Designing a minibinder against RNA polymerase subunit RPABC3

Target sequence: MSAILFEDTFEVKEIDPDGKKFDRVSRFICYGESYEMDLHIDIATHIYPMEHEKFKLVLASSLSLDGTMDISFDSNKPSLADKFDYVMFGKIFKYQKDNSSSKVSIFASFGGLLMLLQGDPRYLPGLELDARIYLLIKKI

Starting binder sequence: KVIFFPMPSEGFEKLFDRFLEVLAELSSSEFSEEVDEIVFEMGEAFVEGNEEAYEELLEELEKFR

Co-folded model of the target and the binder:
Amino acid sequence: MSAILFEDTFEVKEIDPDGKKFDRVSRFICYGESYEMDLHIDIATHIYPMEHEKFKLVLASSLSLDGTMDISFDSNKPSLADKFDYVMFGKIFKYQKDNSSSKVSIFASFGGLLMLLQGDPRYLPGLELDARIYLLIKKI
Amino acid sequence: KVIFFPMPSEGFEKLFDRFLEVLAELSSSEFSEEVDEIVFEMGEAFVEGNEEAYEELLEELEKFR
């Protein structure tokens, strides 16, 4: 199984839909182009500003380029993170099936920054409850 | 340079582990507006590196268990 569990290009549709509450963090509502995923994601915009734009998102189980070893967050070794601008590490804490559709909702937290990823589970293998994951972003 | 949000300290790592345990328990039920707001504020404290605020918010969140 490769280290990359999910990859798509997202477009920001809404920024802070409930109003801006905090100076350093914003919540983004995004839509994925390839797999029609809905994404809600909290981003540290004080450090990594984000507008109504497109970005590449990767969810990975490891930053190792060969998929065989754990790499620390602050590694001198080449890693998957070298190809991205912004990386968070966290855990999937909720996996929810919709009784009325074939879609699932995957909830993760990265230190407290939340992600909701919603869509067809056929494109989300390996994104299971309690999985530890890296979230990687690069603006397009 | 890549922007990493690793745990800023060993203290934060332990607090995050506690937070994940609480989230796992609360995620078996509906997230209330109150819970969502506390979690969102914990994200702000995490980005700030404010360990004291993060722990205070976590203690508040734990009351919803």

The target is RPABC3 from Dictyostelia, a subunit shared by DNA-directed RNA polymerases I, II and III. The 65-residue binder lays its N-terminal segment along the target strand containing Asp85 to Val87. Its first helix reaches target Lys91, Phe93 and Lys94, and its second faces target Phe22, Arg24 and Arg27. Both helices meet the target stretch from Gly111 to Leu114.

All structures and binding outcomes here are computed, not measured. Each round mutates the template, meaning the best design so far.

Round 1. Which better describes the Leu23Met variant: a stronger predicted binder than the starting template, or a weaker one?

Result: A weaker one. Leu23, in the binder's first helix, rests against target Phe93. With methionine the complex cannot be modelled reliably, so a preference for the less flexible, branched leucine is only an inference.

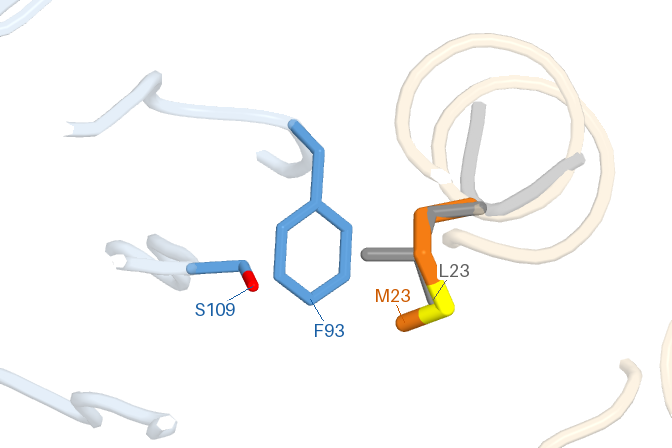
Leu23Met laid onto the earlier pose near target Phe93 and Ser109, with the old side chain gray, the new one orange and target residues blue. These views use one predicted model apiece and draw its polar contacts as dashes; the description keeps to bonds found in a majority of the models.

Round 2. Is binding predicted to be tighter or looser after Phe4Arg?

Result: Looser. Binder Phe4 sits among target Leu63, Phe73, Ala81 and Val87. The variant has no dependable placement, plausibly because this nonpolar patch offers nothing to balance arginine's charge.

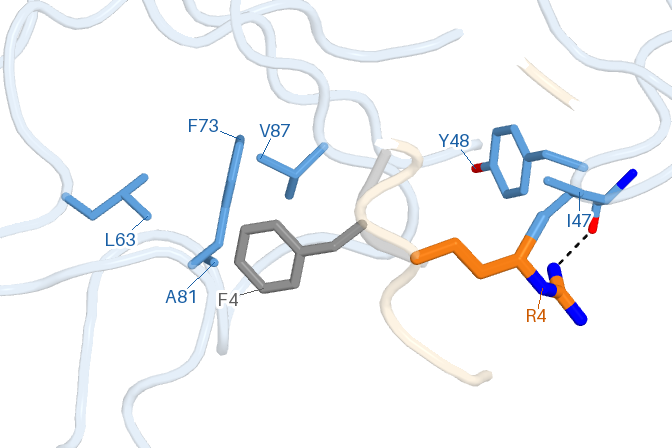
Phe4Arg with target Ile47, Tyr48, Leu63, Phe73, Ala81 and Val87.

Round 3. Does Phe5Leu + Phe40Gln leave predicted binding better or worse than the template's?

Result: Better. Binder Leu5 keeps the backbone hydrogen bond to target Val87 and the contact with Ala44, while trading target Ile47 and Tyr86 for Met88. In the second helix, Gln40 still meets target Phe22 and Arg27 but leaves Val25 and Asp42. A polar amide may suit that partly charged surface, though neither mutation is tested alone. Both enter the template.

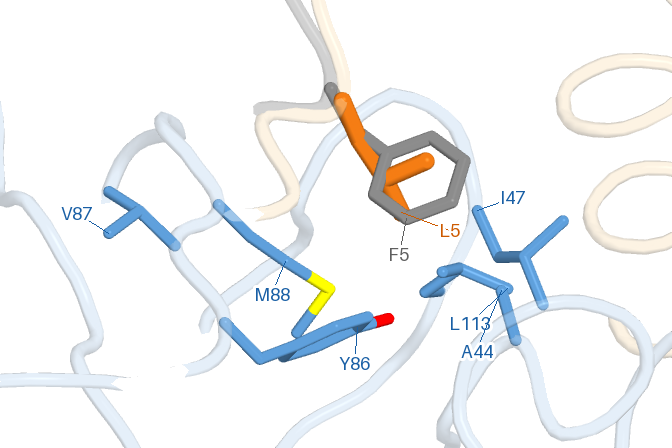
Phe5Leu with target Ala44, Ile47, Tyr86, Val87, Met88 and Leu113.

Round 4. Is the Ile3Met + Phe16Ala variant expected to be a stronger binder than the template, or a weaker one?

Result: Neither; it is predicted to bind about equally. Binder Met3 keeps the backbone bonds to target Asp85 and Val87 and touches Ile47, but loses Tyr48 and Tyr86. In the first helix, Ala16 gives up the ring's contacts with target Ser109 and Gly111. The contacts do not explain why these losses cost so little. The template stays.

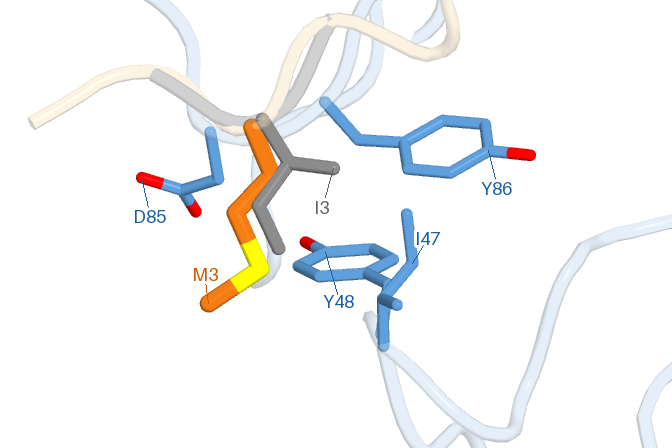
Ile3Met with target Ile47, Tyr48, Asp85 and Tyr86.

Round 5. Tighter or looser modelled binding after Ser28Gly?

Result: Tighter. Ser28, in the loop after the binder's first helix, only grazes target Lys94, whereas Gly28 forms a backbone hydrogen bond to it. Glycine's wider range of backbone angles may let the loop turn toward the lysine. The mutation is carried forward.

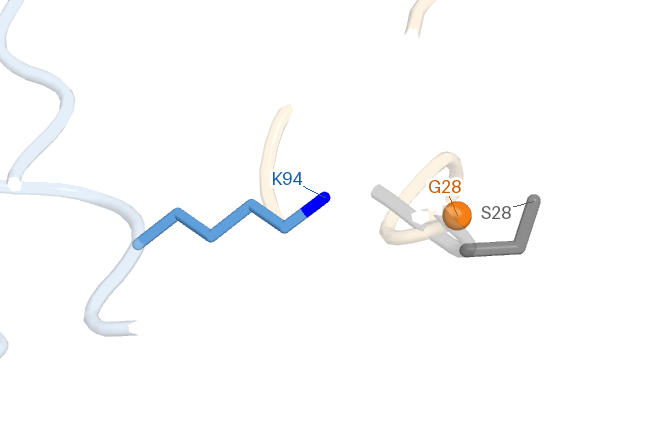
Ser28Gly beside target Lys94.

Round 6. Does Ile3Val + Leu5Phe make computed binding better or worse?

Result: Worse. Both binder positions lose their backbone hydrogen bonds to the target strand. Val3 now lies against target Phe73 and Val87, and Phe5 moves to target Leu63, Phe73, Phe89 and Tyr134. Binder Val2 and Phe4 lose packing too, although Glu48 gains a salt bridge with target Arg24. The new contacts apparently cannot replace the strand pairing, and the blame cannot be divided between the mutations.

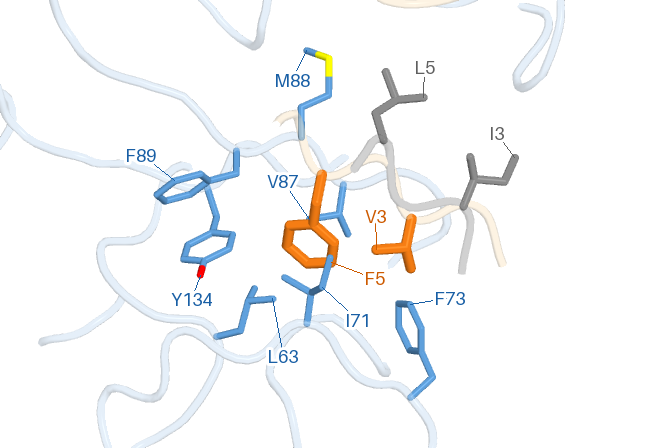
Ile3Val + Leu5Phe with target residues including Leu63, Phe73, Val87, Phe89 and Tyr134.

Round 7. Which fits Ser29Gly + Asp36Ser: a stronger predicted binder than the template, or a weaker one?

Result: A weaker one. Binder loop position 29 hardly reaches the target with either residue. In the second helix, Asp36 forms a salt bridge with target Arg27, while Ser36 makes no lasting contact. The lost charge pair is the likelier cause, though this round does not isolate it.

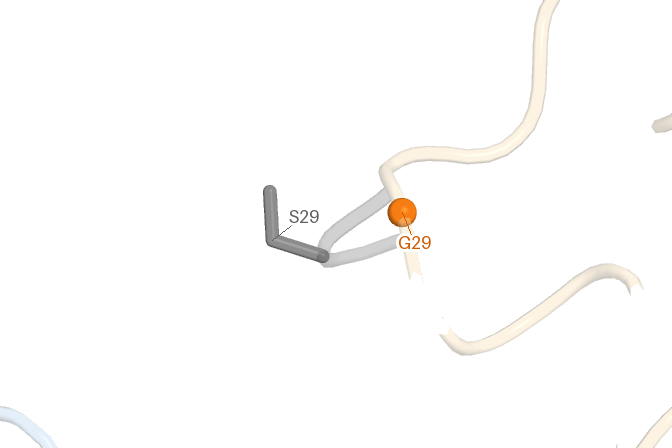
Ser29Gly, with the old binder laid onto the new pose and no target residue near enough to draw.

Round 8. Should we expect tighter or looser binding after Glu44Asn?

Result: Looser, by prediction. Glu44, in the binder's second helix, lies against target Phe22 and Arg24, forms a salt bridge with Arg24, and hydrogen bonds to the backbone of Arg24 and Val25. Asparagine keeps only the Phe22 contact. It lacks the charge and is probably too short to reach that backbone.

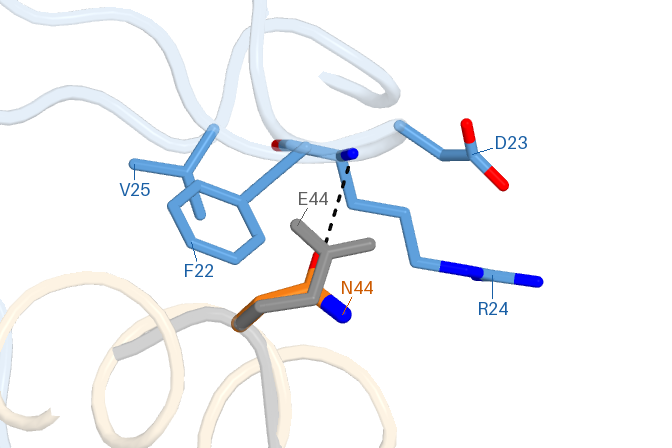
Glu44Asn with target Phe22, Asp23, Arg24 and Val25.

Round 9. Does Gly43Lys leave modelled binding better or worse than the template's?

Result: Far worse. Gly43, in the binder's second helix, lightly touches target Val25, Gly112 and Leu113. Lysine yields no trustworthy bound structure. The helix probably passes too close to the target here to admit a long side chain.

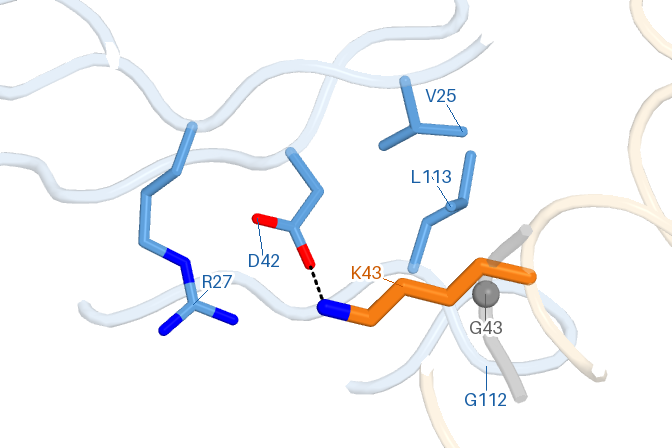
Gly43Lys with target Val25, Arg27, Asp42, Gly112 and Leu113.

Round 10. Is Asp36Met predicted to give a stronger binder or a weaker one?

Result: A weaker one. Binder Met36 exchanges the salt bridge with target Arg27 for packing against target Leu114. Elsewhere, binder Val47 gains contact with target His46, and binder Glu48 pairs with target Arg24. The decline despite these gains suggests, in line with round 7, that the charge at position 36 matters.

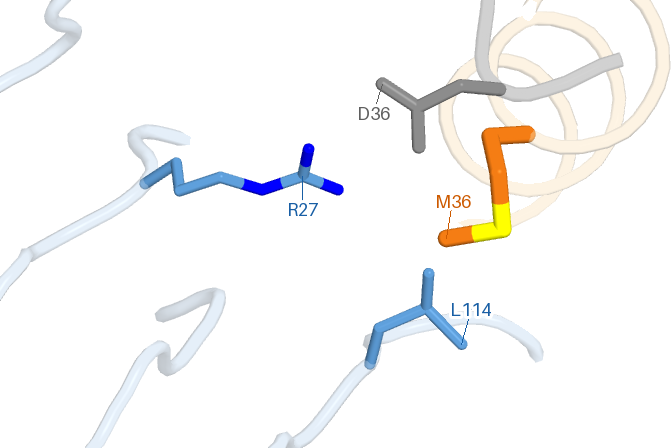
Asp36Met with target Arg27 and Leu114.

Round 11. Tighter or looser computed binding after Gly43Gln?

Result: Much looser. The glycine's light contact with target Val25, Gly112 and Leu113 again gives way to an uncertain placement. Glutamine is neutral, so bulk explains both substitutions better than charge does.

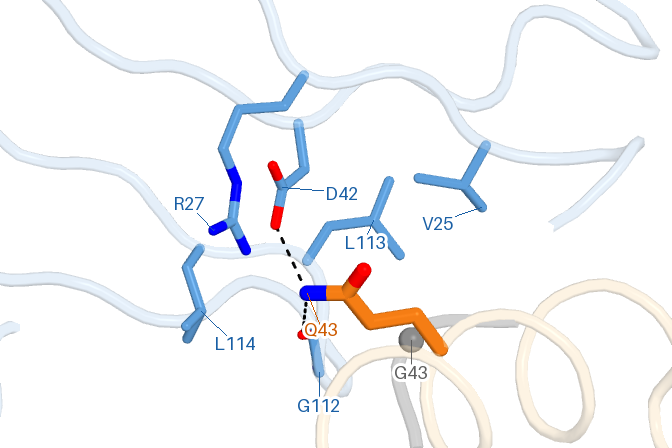
Gly43Gln with target Val25, Arg27, Asp42 and Gly112 to Leu114.

Round 12. Is predicted binding better or worse with Pro6Phe?

Result: Better. Pro6, in the binder's N-terminal segment, has no consistent target contact. Phe6 reaches target Phe73, Val87, Met88, Phe89 and Tyr134, while binder Leu5 loses its contact with target Ala44. The ring likely helps by covering a nonpolar, aromatic patch. Phe5 reaches much the same patch in round 6, but here the strand pairing survives. Pro6Phe joins the template.

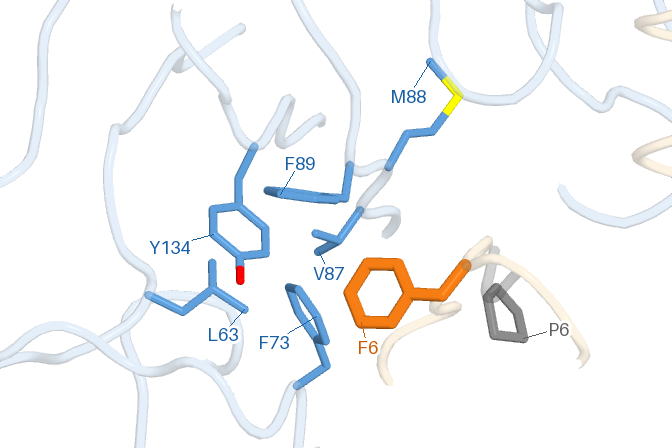
Pro6Phe with target Leu63, Phe73, Val87, Met88, Phe89 and Tyr134.

Round 13. Which better describes Ser29Glu: a stronger modelled binder than the template, or a weaker one?

Result: Neither; the two are about equivalent. Both residues merely brush target Lys94 from the binder's loop, and the added charge forms no salt bridge. The template keeps serine.

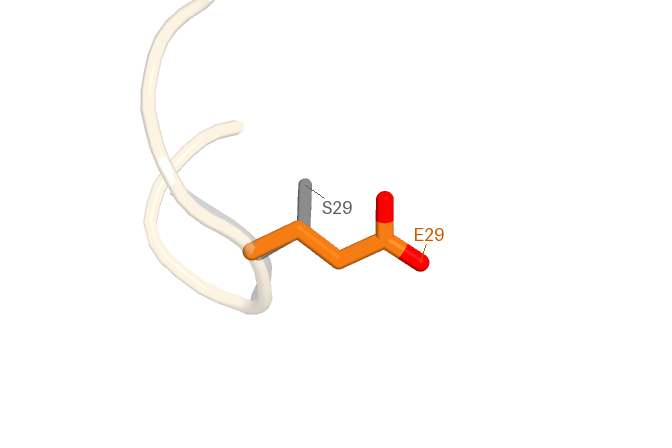
Ser29Glu, with no target residue close enough to show.

Round 14. Is binding expected to tighten or loosen after Gly43Lys + Asn50Asp?

Result: It is predicted to loosen greatly. Binder loop residue Asn50 has no regular target partner to begin with, and the variant cannot be placed with confidence. Gly43Lys alone is enough for a large loss in round 9, and Asn50Asp does not rescue it.

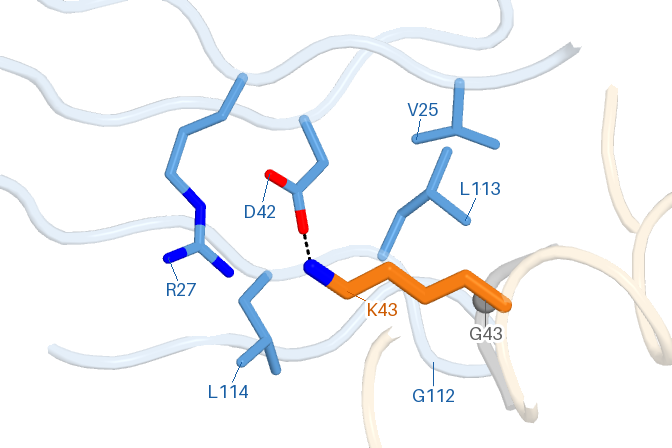
Gly43Lys with target Val25, Arg27, Asp42 and Gly112 to Leu114.

Round 15. Does Glu44Ile leave computed binding better or worse?

Result: Far worse. Binder Ile44 touches target Arg24 and Val25, but its side chain can make neither the hydrogen bonds nor the salt bridge. The binder also shifts. Its Ile3 loses target Tyr86 and the backbone bond to Val87, while its Phe4 leaves target Ala81 for Ile47, Tyr86 and a backbone bond to Asp85. Together with round 8, this suggests that glutamate's polar contacts anchor the helix.

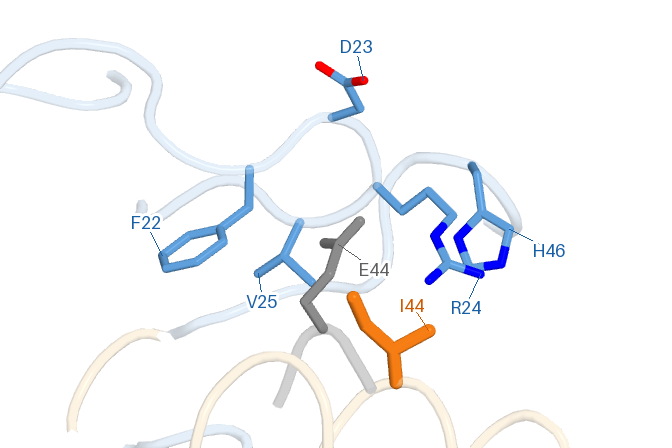
Glu44Ile with target Phe22, Asp23, Arg24, Val25 and His46.

Round 16. On the template that now carries Phe6, does Gly43Lys give a stronger predicted binder or a weaker one?

Result: A far weaker one. Where glycine skims target Val25, Gly112 and Leu113, lysine again leaves no reliable complex. The added N-terminal packing apparently cannot offset the presumed crowding.

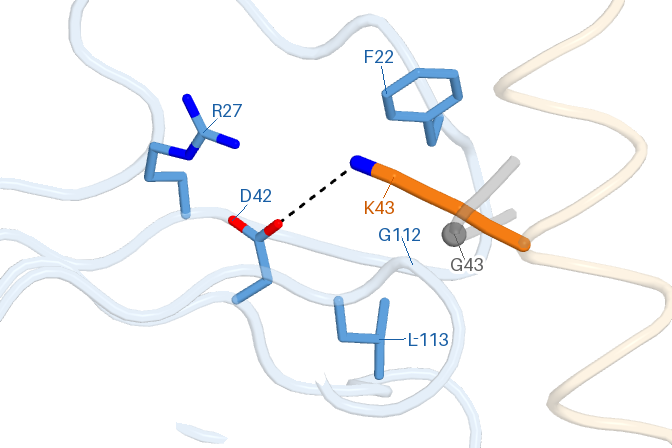
Gly43Lys with target Phe22, Arg27, Asp42, Gly112 and Leu113.

The best design is the template from round 12, carrying Phe5Leu + Pro6Phe + Ser28Gly + Phe40Gln. It is predicted to bind far better than the starting design, and its interface is modelled with confidence.

Final binder sequence: KVIFLFMPSEGFEKLFDRFLEVLAELSGSEFSEEVDEIVQEMGEAFVEGNEEAYEELLEELEKFR

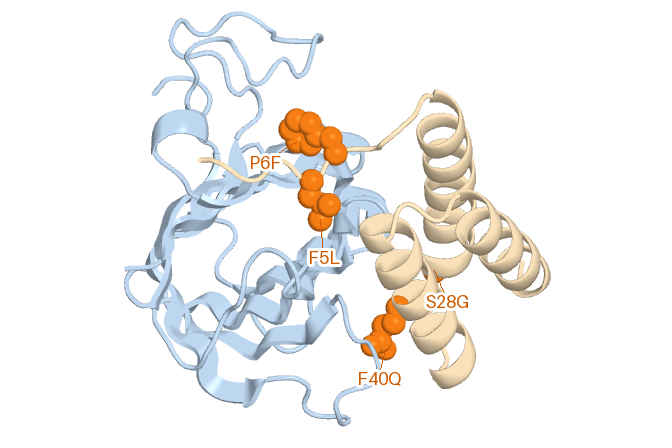
The whole final complex, with the target pale blue, the binder pale orange and side chains that differ from the start as orange spheres.

Against this target, the predictions favor an N-terminal segment whose backbone at positions 3 and 5 pairs with the target strand at Asp85 and Val87. Its side chains are nonpolar, with binder Phe4 against target Ala81 and Val87, and binder Phe6 on the aromatic patch of target Phe73, Phe89 and Tyr134. Binder Leu5 and Gln40 are supported as a pair. Leucine is preferred to methionine at binder position 23, facing target Phe93. Glycine is favored at position 28, although its bond to target Lys94 is not among the final model's steady contacts.

In the second helix, the predictions favor two acidic residues, Asp36 for target Arg27 and Glu44 for target Arg24 and the neighboring backbone, with Gly43 at the close approach between them. They disfavor arginine at position 4, changes that break the strand pairing, neutral replacements for either acid (especially isoleucine at 44), and long side chains at position 43.